Side-chain changes in a minibinder against a SAP domain-containing protein

The target, a SAP domain-containing protein from Chloroflexota, or possibly one domain of it: MDFEEFLQHFRSDDLSYALKSLELPTTGNKPDRVSRLVDLEKNGTEVKQILRAFRVDDVKRAAKSVGLI

The starting design, a helical minibinder of 78 residues: MNELSREEKLFILLEKLEKLAEQLKAYLKEHGIDDETKEEIVEEFMDFVEKQFEEIGVDPEVKNIILAFLWLMLLDDD

Modelled complex:
Amino acid sequence: MDFEEFLQHFRSDDLSYALKSLELPTTGNKPDRVSRLVDLEKNGTEVKQILRAFRVDDVKRAAKSVGLI
Amino acid sequence: MNELSREEKLFILLEKLEKLAEQLKAYLKEHGIDDETKEEIVEEFMDFVEKQFEEIGVDPEVKNIILAFLWLMLLDDD
């Protein structure tokens, strides 16, 4: 499981919330939102900094969905 | 040890770590630990956790996601 795959387990609204927190465009569909966050990670932003832009409950829900918890 | 797959070892470790992280968070909140000391304690805990993942040989991307999640859970004020 990589970071892109993990992001697919978030709701599109959760991705929008995180993008807004990071001052990034929220436009587009879910794949567009995921792609922006993946690009941020590929450009050197640490996963923990990106996940800080989400609410903990949203991250917990995604982690549960992938079977981490 | 060699009787468990890497995935089974990871699942068991995650259950234990989630419970320990919840206990640590509750302890820090109950005792009113200041933010600077809290960060030091959390960093020591996260170093311990990272060493456990390295012993199992967890994929670095999976490791980074789990470490990020545990850190967020510990520092969340909710």
């Amino acid at each position: 499981m990589d970071f892109e795959e993990f992001l697919q387990h978030f709701r599109s609204d959760d991705l929008s919330y995180a993008l807004k927190s990071l001052e990034l465009p929220t436009t587009g569909n879910k794949p567009d939102r995921v792609s922006r966050l993946v690009d941020l990670e590929k450009n050197g932003t640490e996963v923990k900094q990106i996940l800080r832009a989400f609410r903990v409950d949203d991250v917990k829900r995604a982690a549960k969905s992938v079977g981490l918890i | 040890m060699n009787e468990l797959s890497r995935e089974e070892k990871l699942f068991i470790l995650l259950e234990k770590l989630e419970k320990l992280a919840e206990q640590l968070k509750a302890y820090l909140k109950e005792h009113g630990i200041d933010d600077e000391t809290k960060e030091e304690i959390v960093e020591e805990f996260m170093d311990f956790v990272e060493k456990q993942f390295e012993e199992i040989g967890v994929d670095p991307e999976v490791k980074n996601i789990i470490l990020a999640f545990l850190w967020l859970m510990l520092l969340d004020d909710d």

The site lay mostly on the target's helices, which offered nonpolar F3, F6, V47, L51, V56, V59 and A63, acidic E41, and basic K48, R52 and K60. Loops at the target's two ends added M1, D2, G67, L68 and I69. All structures and outcomes here were computed, not measured, and real binding may differ.

The starting design had no reliably predicted position on the target. Each mutant was made from the best design so far, called the baseline, and compared with it.

For L14M, in the binder's first helix, the short version was better predicted binding. The complex now took a defined arrangement, with M14 grazing target L68 and I69. Flexible, unbranched methionine may have fitted there more easily than leucine, though such light contact hardly explained the gain. L14M entered the baseline.

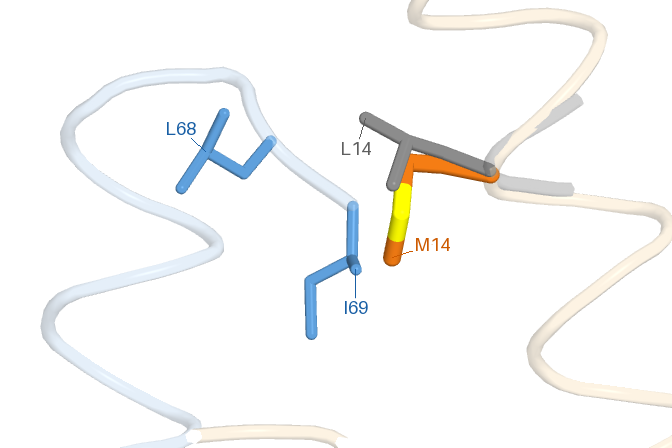
L14M beside target L68 and I69, with the old side chain gray, the new one orange and target residues blue. The close-ups each come from a single predicted structure, whose polar contacts are dashed; the text goes by what most predictions agree on, which may be fewer bonds.

Relative to the baseline, F11Y with I65K made a far poorer predicted binder, with no dependable placement. Binder F11 had brushed target G67, while I65, in the third helix, had rested against target F3 and F6. Burying a charged lysine against aromatic rings was the likelier problem, but the tyrosine was not tested separately.

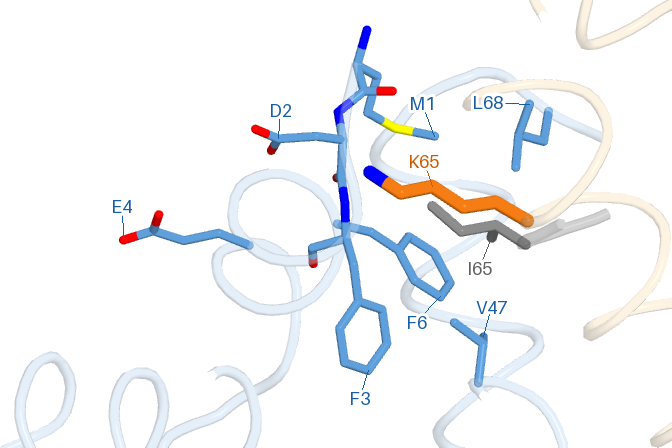
I65K laid onto the earlier design's pose, near target M1, F3, F6 and V47.

With A68F installed, the binder was expected to be far inferior. Its third-helix alanine had sat against target V47 and K48, and with phenylalanine the complex was no longer well defined. This lone change suggested that the helix lay too close to the target to admit a ring.

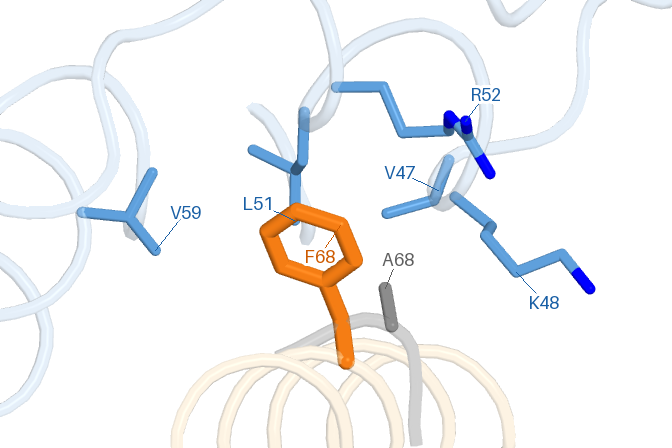
A68F with target V47, K48, L51, R52 and V59.

Y27F moved predicted binding in neither direction. Neither ring at this first-helix position kept a contact with the target, so the lost hydroxyl apparently mattered little. The baseline kept tyrosine.

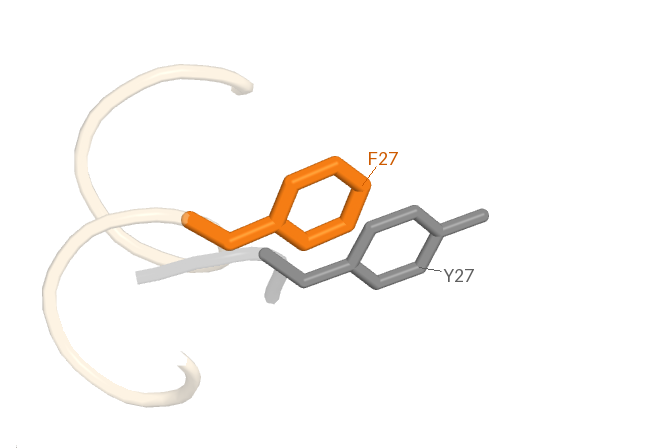
Y27F, with no target residue close enough to be drawn.

After V42A and E61S, the binder was expected to bind about as before. Position 42, in its second helix, stayed off the interface, and S61 in the third lay against target D2 as glutamate had. Binder E43 gained a salt bridge to target K48, but this brought no net benefit, and neither change was kept.

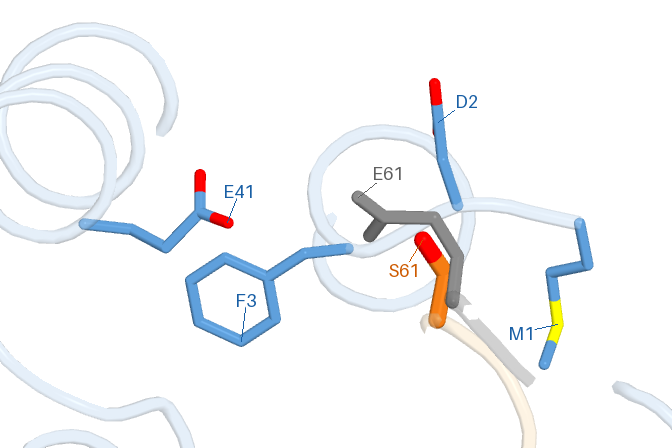
E61S with target M1, D2, F3 and E41.

For A68I with L72F, the prediction was much worse binding, and the model could not settle on a complex. Binder A68 had met target V47 and K48, and L72, one helical turn along, had nestled among target L51, R52 and V59. Both replacements added bulk to the same face and plausibly crowded it.

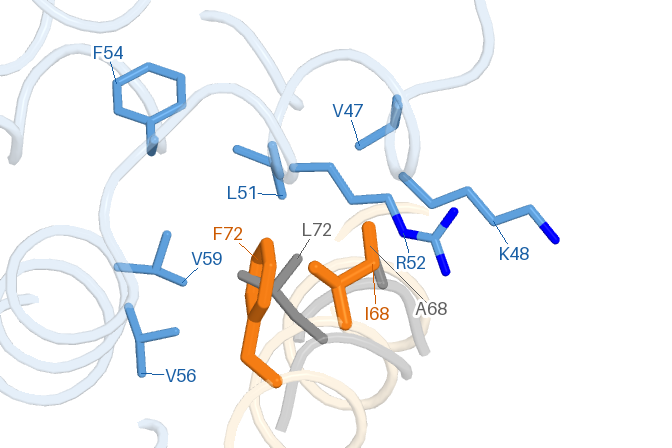
A68I and L72F with target V47, K48, L51, R52 and V59.

Compared with the baseline, V62L with I65P gave a far weaker binder in the prediction, again without a trustworthy position. Binder V62 had touched target M1, and I65 had covered target F3 and F6. Proline lacks a backbone amide hydrogen and may have disrupted the third helix, although the leucine could have contributed.

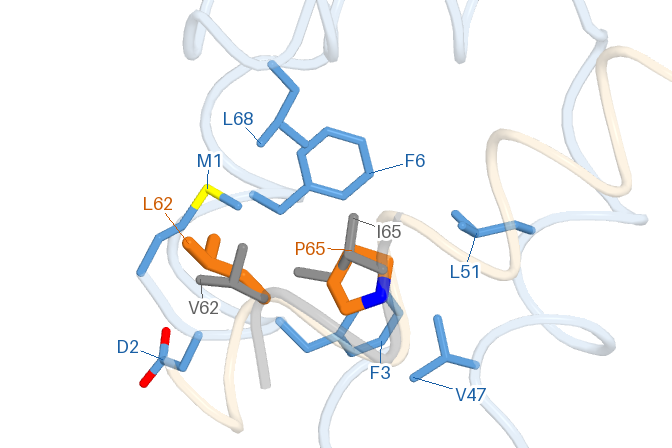
V62L and I65P laid onto the earlier design's pose, near target M1, F3, F6 and L68.

Carrying I65L and L72F, the binder was predicted to be much inferior. Its contacts with target F3 and F6, and with L51, R52 and V59, gave way to an uncertain arrangement. Both changes preserved nonpolar character, which suggested that shape mattered too at one or both positions.

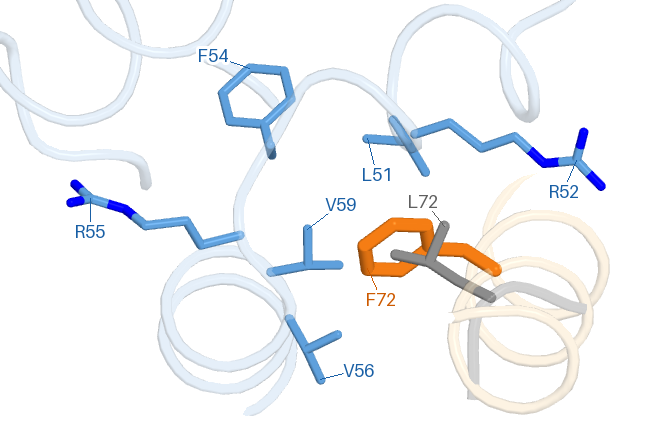
L72F with target L51, R52, V56 and V59.

V62I left computed binding about level. Valine had lain against target M1, whereas the longer isoleucine only skimmed target M1 and L68. The extra carbon seemed to find no useful pocket, and the change was dropped.

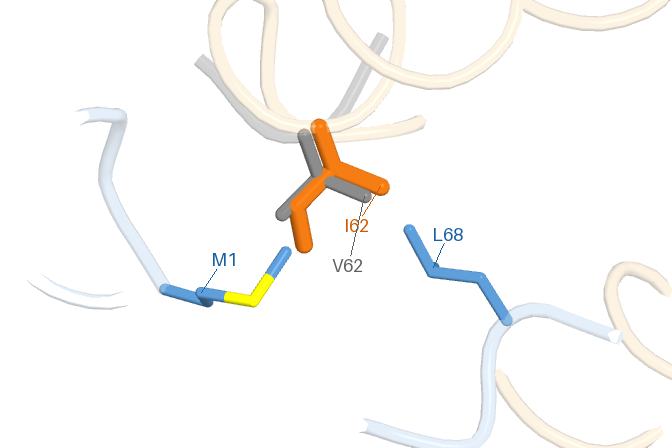
V62I with target M1 and L68.

After I66K and L72A, the binder was predicted to bind far more loosely, and its placement became unreliable. Lysine put a charge where binder I66 had met the nonpolar target L68. Alanine removed most of the side chain that had filled the space among target L51, R52 and V59. Either could have undone the interface.

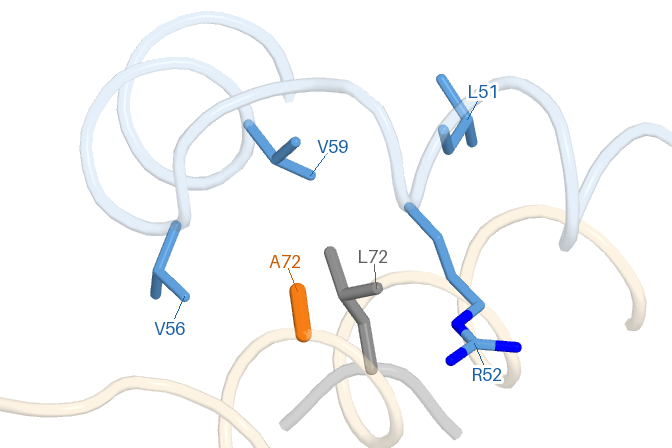
L72A with target L51, R52, V56 and V59.

The computed outlook for I65W with A68Y was much worse binding. Large rings replaced the isoleucine facing target F3 and F6 and the alanine facing target V47 and K48, and no convincing complex remained. This agreed with the crowding inferred from A68F, so it said little about tryptophan alone.

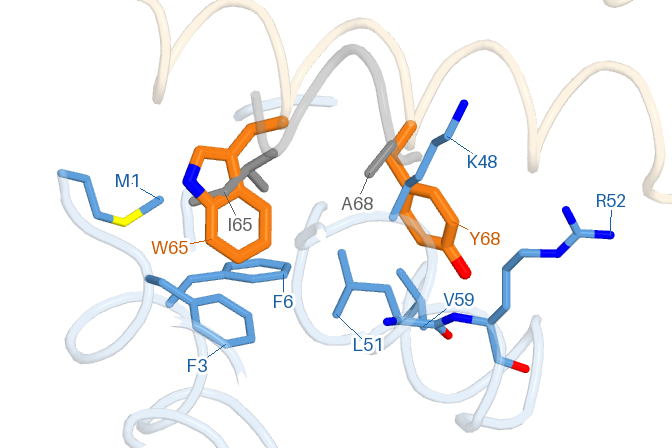
I65W and A68Y with target F3, F6, K48 and L51.

Against the baseline, W71E with M73I, both in the third helix, made a better predicted binder. Tryptophan had leaned on target K48, and glutamate now formed a salt bridge with it, pairing opposite charges. I73 lightly reached target K60, where methionine had made no lasting contact, and binder F69 gained contact with target A63. The salt bridge was an appealing explanation, but was not isolated. Both changes were carried forward.

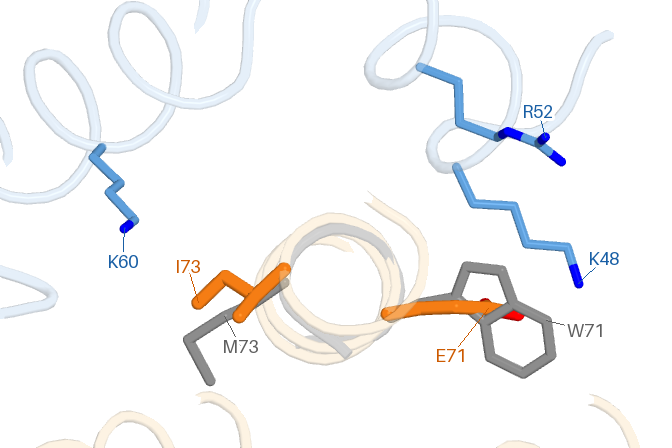
W71E and M73I with target K48, R52 and K60.

With E18G and L72F in place, the binder was expected to be far inferior. Glycine, which tends to destabilize helices, only grazed target L68 and I69, where E18 had rested on I69. Binder F72 met target R52, V56 and V59 as leucine had, but the whole binder shifted. Its E22 lost a salt bridge to target K60, its K25 came near that same positive charge, and its I65 left target M1. New contacts, from binder M14 to target L68 and from binder E61 to the backbone of target F3, evidently did not compensate.

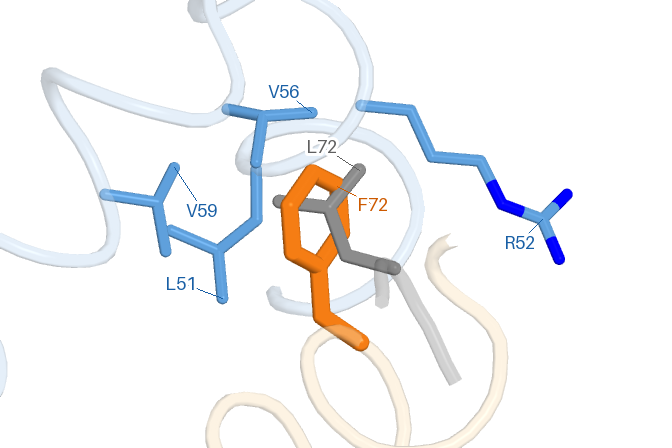
L72F with target L51, R52, V56 and V59.

F11K with V62T sent predicted binding upward. Binder F11 had only brushed target G67 and I69, and lysine held no regular contact there. Threonine, shaped like valine but bearing a hydroxyl, turned simple contact with target M1 into a hydrogen bond to its backbone. Binder M14 also settled against target I69. A polar group may have suited the target's exposed chain end, though credit belonged to the pair, and both joined the baseline.

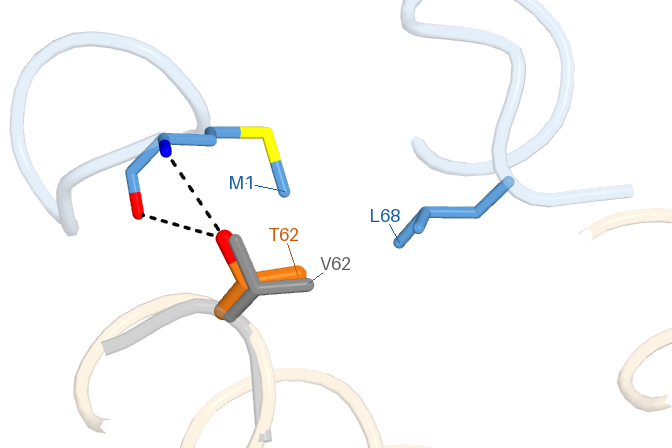
V62T with target M1 and L68.

After E22D and F69V, the binder was predicted to bind more loosely. Aspartate, one carbon shorter than glutamate, lost the first helix's salt bridge to target K60. Binder F69 had spanned target V59, K60, A63 and I69, while valine reached only target F6 and V59. Binder M14 and E18 both let go of target I69, although binder I65 gained target D2. Lost reach at either changed position could explain the decline.

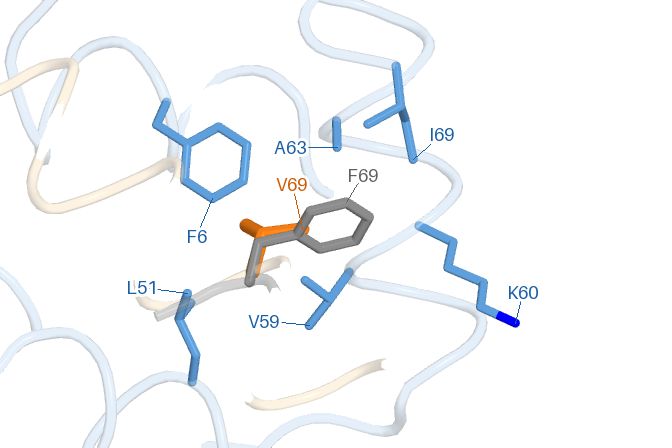
F69V with target F6, V59, K60, A63 and I69.

For F69V with L72Q, the verdict was worse predicted binding. Valine again gave up target K60, A63 and I69 while gaining F6, and binder M14 lost target I69. Glutamine hydrogen-bonded to the backbone of target L51 and F54 and still touched R52 and V56, but no longer V59. The new bonds apparently did not repay the lost nonpolar contact.

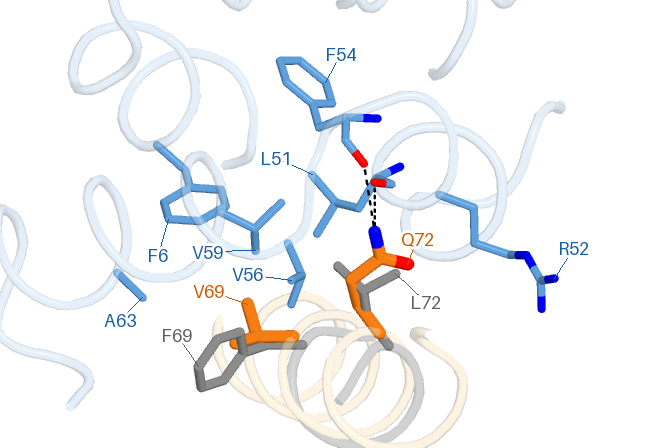
F69V and L72Q with target F6, L51, F54, V56 and V59.

Relative to the baseline, M14R with T62A made a far poorer binder in the model. Methionine had covered target L68 and I69, and the charged arginine kept only L68. Alanine lost the hydrogen bond to target M1 and scarcely reached that residue, while binder N64 slipped off target V47. The binder's modelled hold on both ends of the target thus seemed to weaken together.

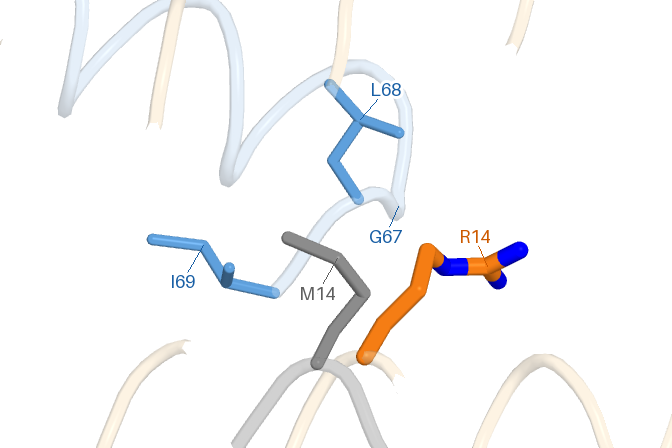
M14R with target G67, L68 and I69.

With N64K and I66A installed in the third helix, the binder was predicted to be far superior. Lysine kept asparagine's contact with target V47 and added a salt bridge to target E41, a good match for a nonpolar stem with a charged tip. Alanine still touched target L68, and its smaller size may have eased the fit. Binder I65 gained target D2, binder E61 was relieved of its close approach to that negative charge, and binder E18 left target I69. The two changes, not tested apart, were both kept.

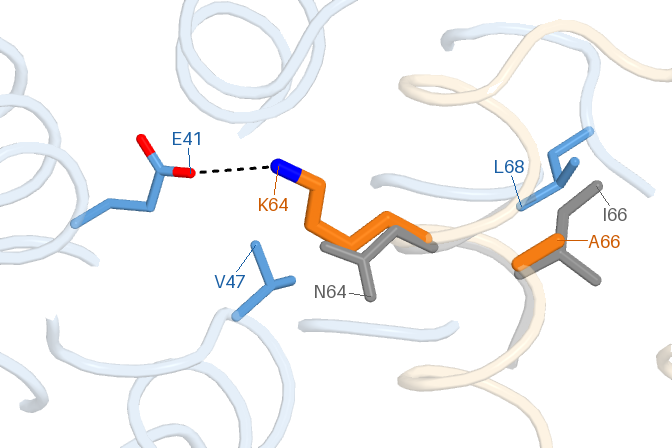
N64K and I66A with target E41, V47 and L68.

A66L with L72I sent predicted binding sharply downward. Binder L66 met only target L68, as alanine had. Isoleucine, which branches closer to the backbone than leucine, kept target L51 and R52 but lost V56 and V59. Binder M14 also lost target L68, and binder I65 lost target F3. Added bulk at 66, altered shape at 72, or both may have unseated the helix, and the baseline stood.

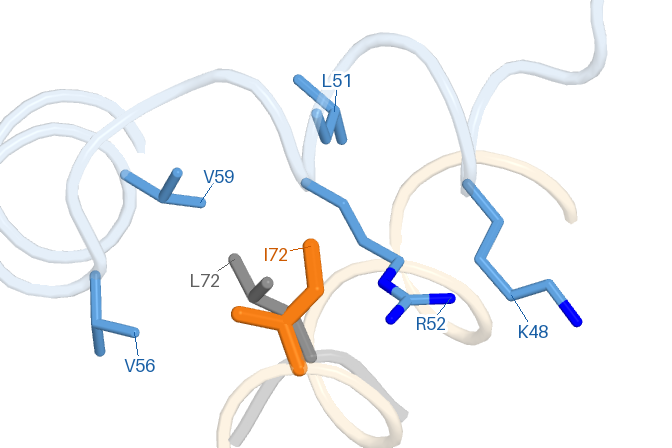
L72I with target L51, R52, V56 and V59.

The best design overall carried F11K, L14M, V62T, N64K, I66A, W71E and M73I. It had a confidently modelled interface, in which binder K11 now reached target I69, and was predicted to bind far better than the start.

Its sequence: MNELSREEKLKILMEKLEKLAEQLKAYLKEHGIDDETKEEIVEEFMDFVEKQFEEIGVDPETKKIALAFLELILLDDD

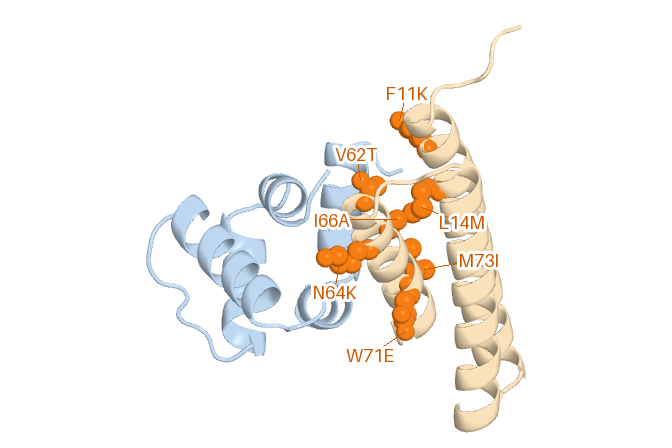
The whole final complex, with the target pale blue, the binder pale orange and side chains that differ from the start as orange spheres.

For this target, the predictions favored a closely fitted nonpolar face on the binder's third helix. That meant isoleucine at 65 against target F3 and F6, a small alanine at 68 against target V47 and K48, phenylalanine at 69 across target V59, K60, A63 and I69, and leucine at 72 among target L51, R52, V56 and V59. Binder A66 and M14 covered target L68, with M14 also reaching target I69. Around this core, the predictions favored complementary polar groups: binder K64 for target E41, E71 for target K48, E22 for target K60, and T62 for the backbone of target M1.

The predictions disfavored bulk at binder position 68, shorter side chains at 22 and 69, positive charge at 14, 65 or 66, and every replacement tried at 65 and 72, even the isomers. Of these warnings, only A68F rested on a lone change, so the others were inferences from pairs.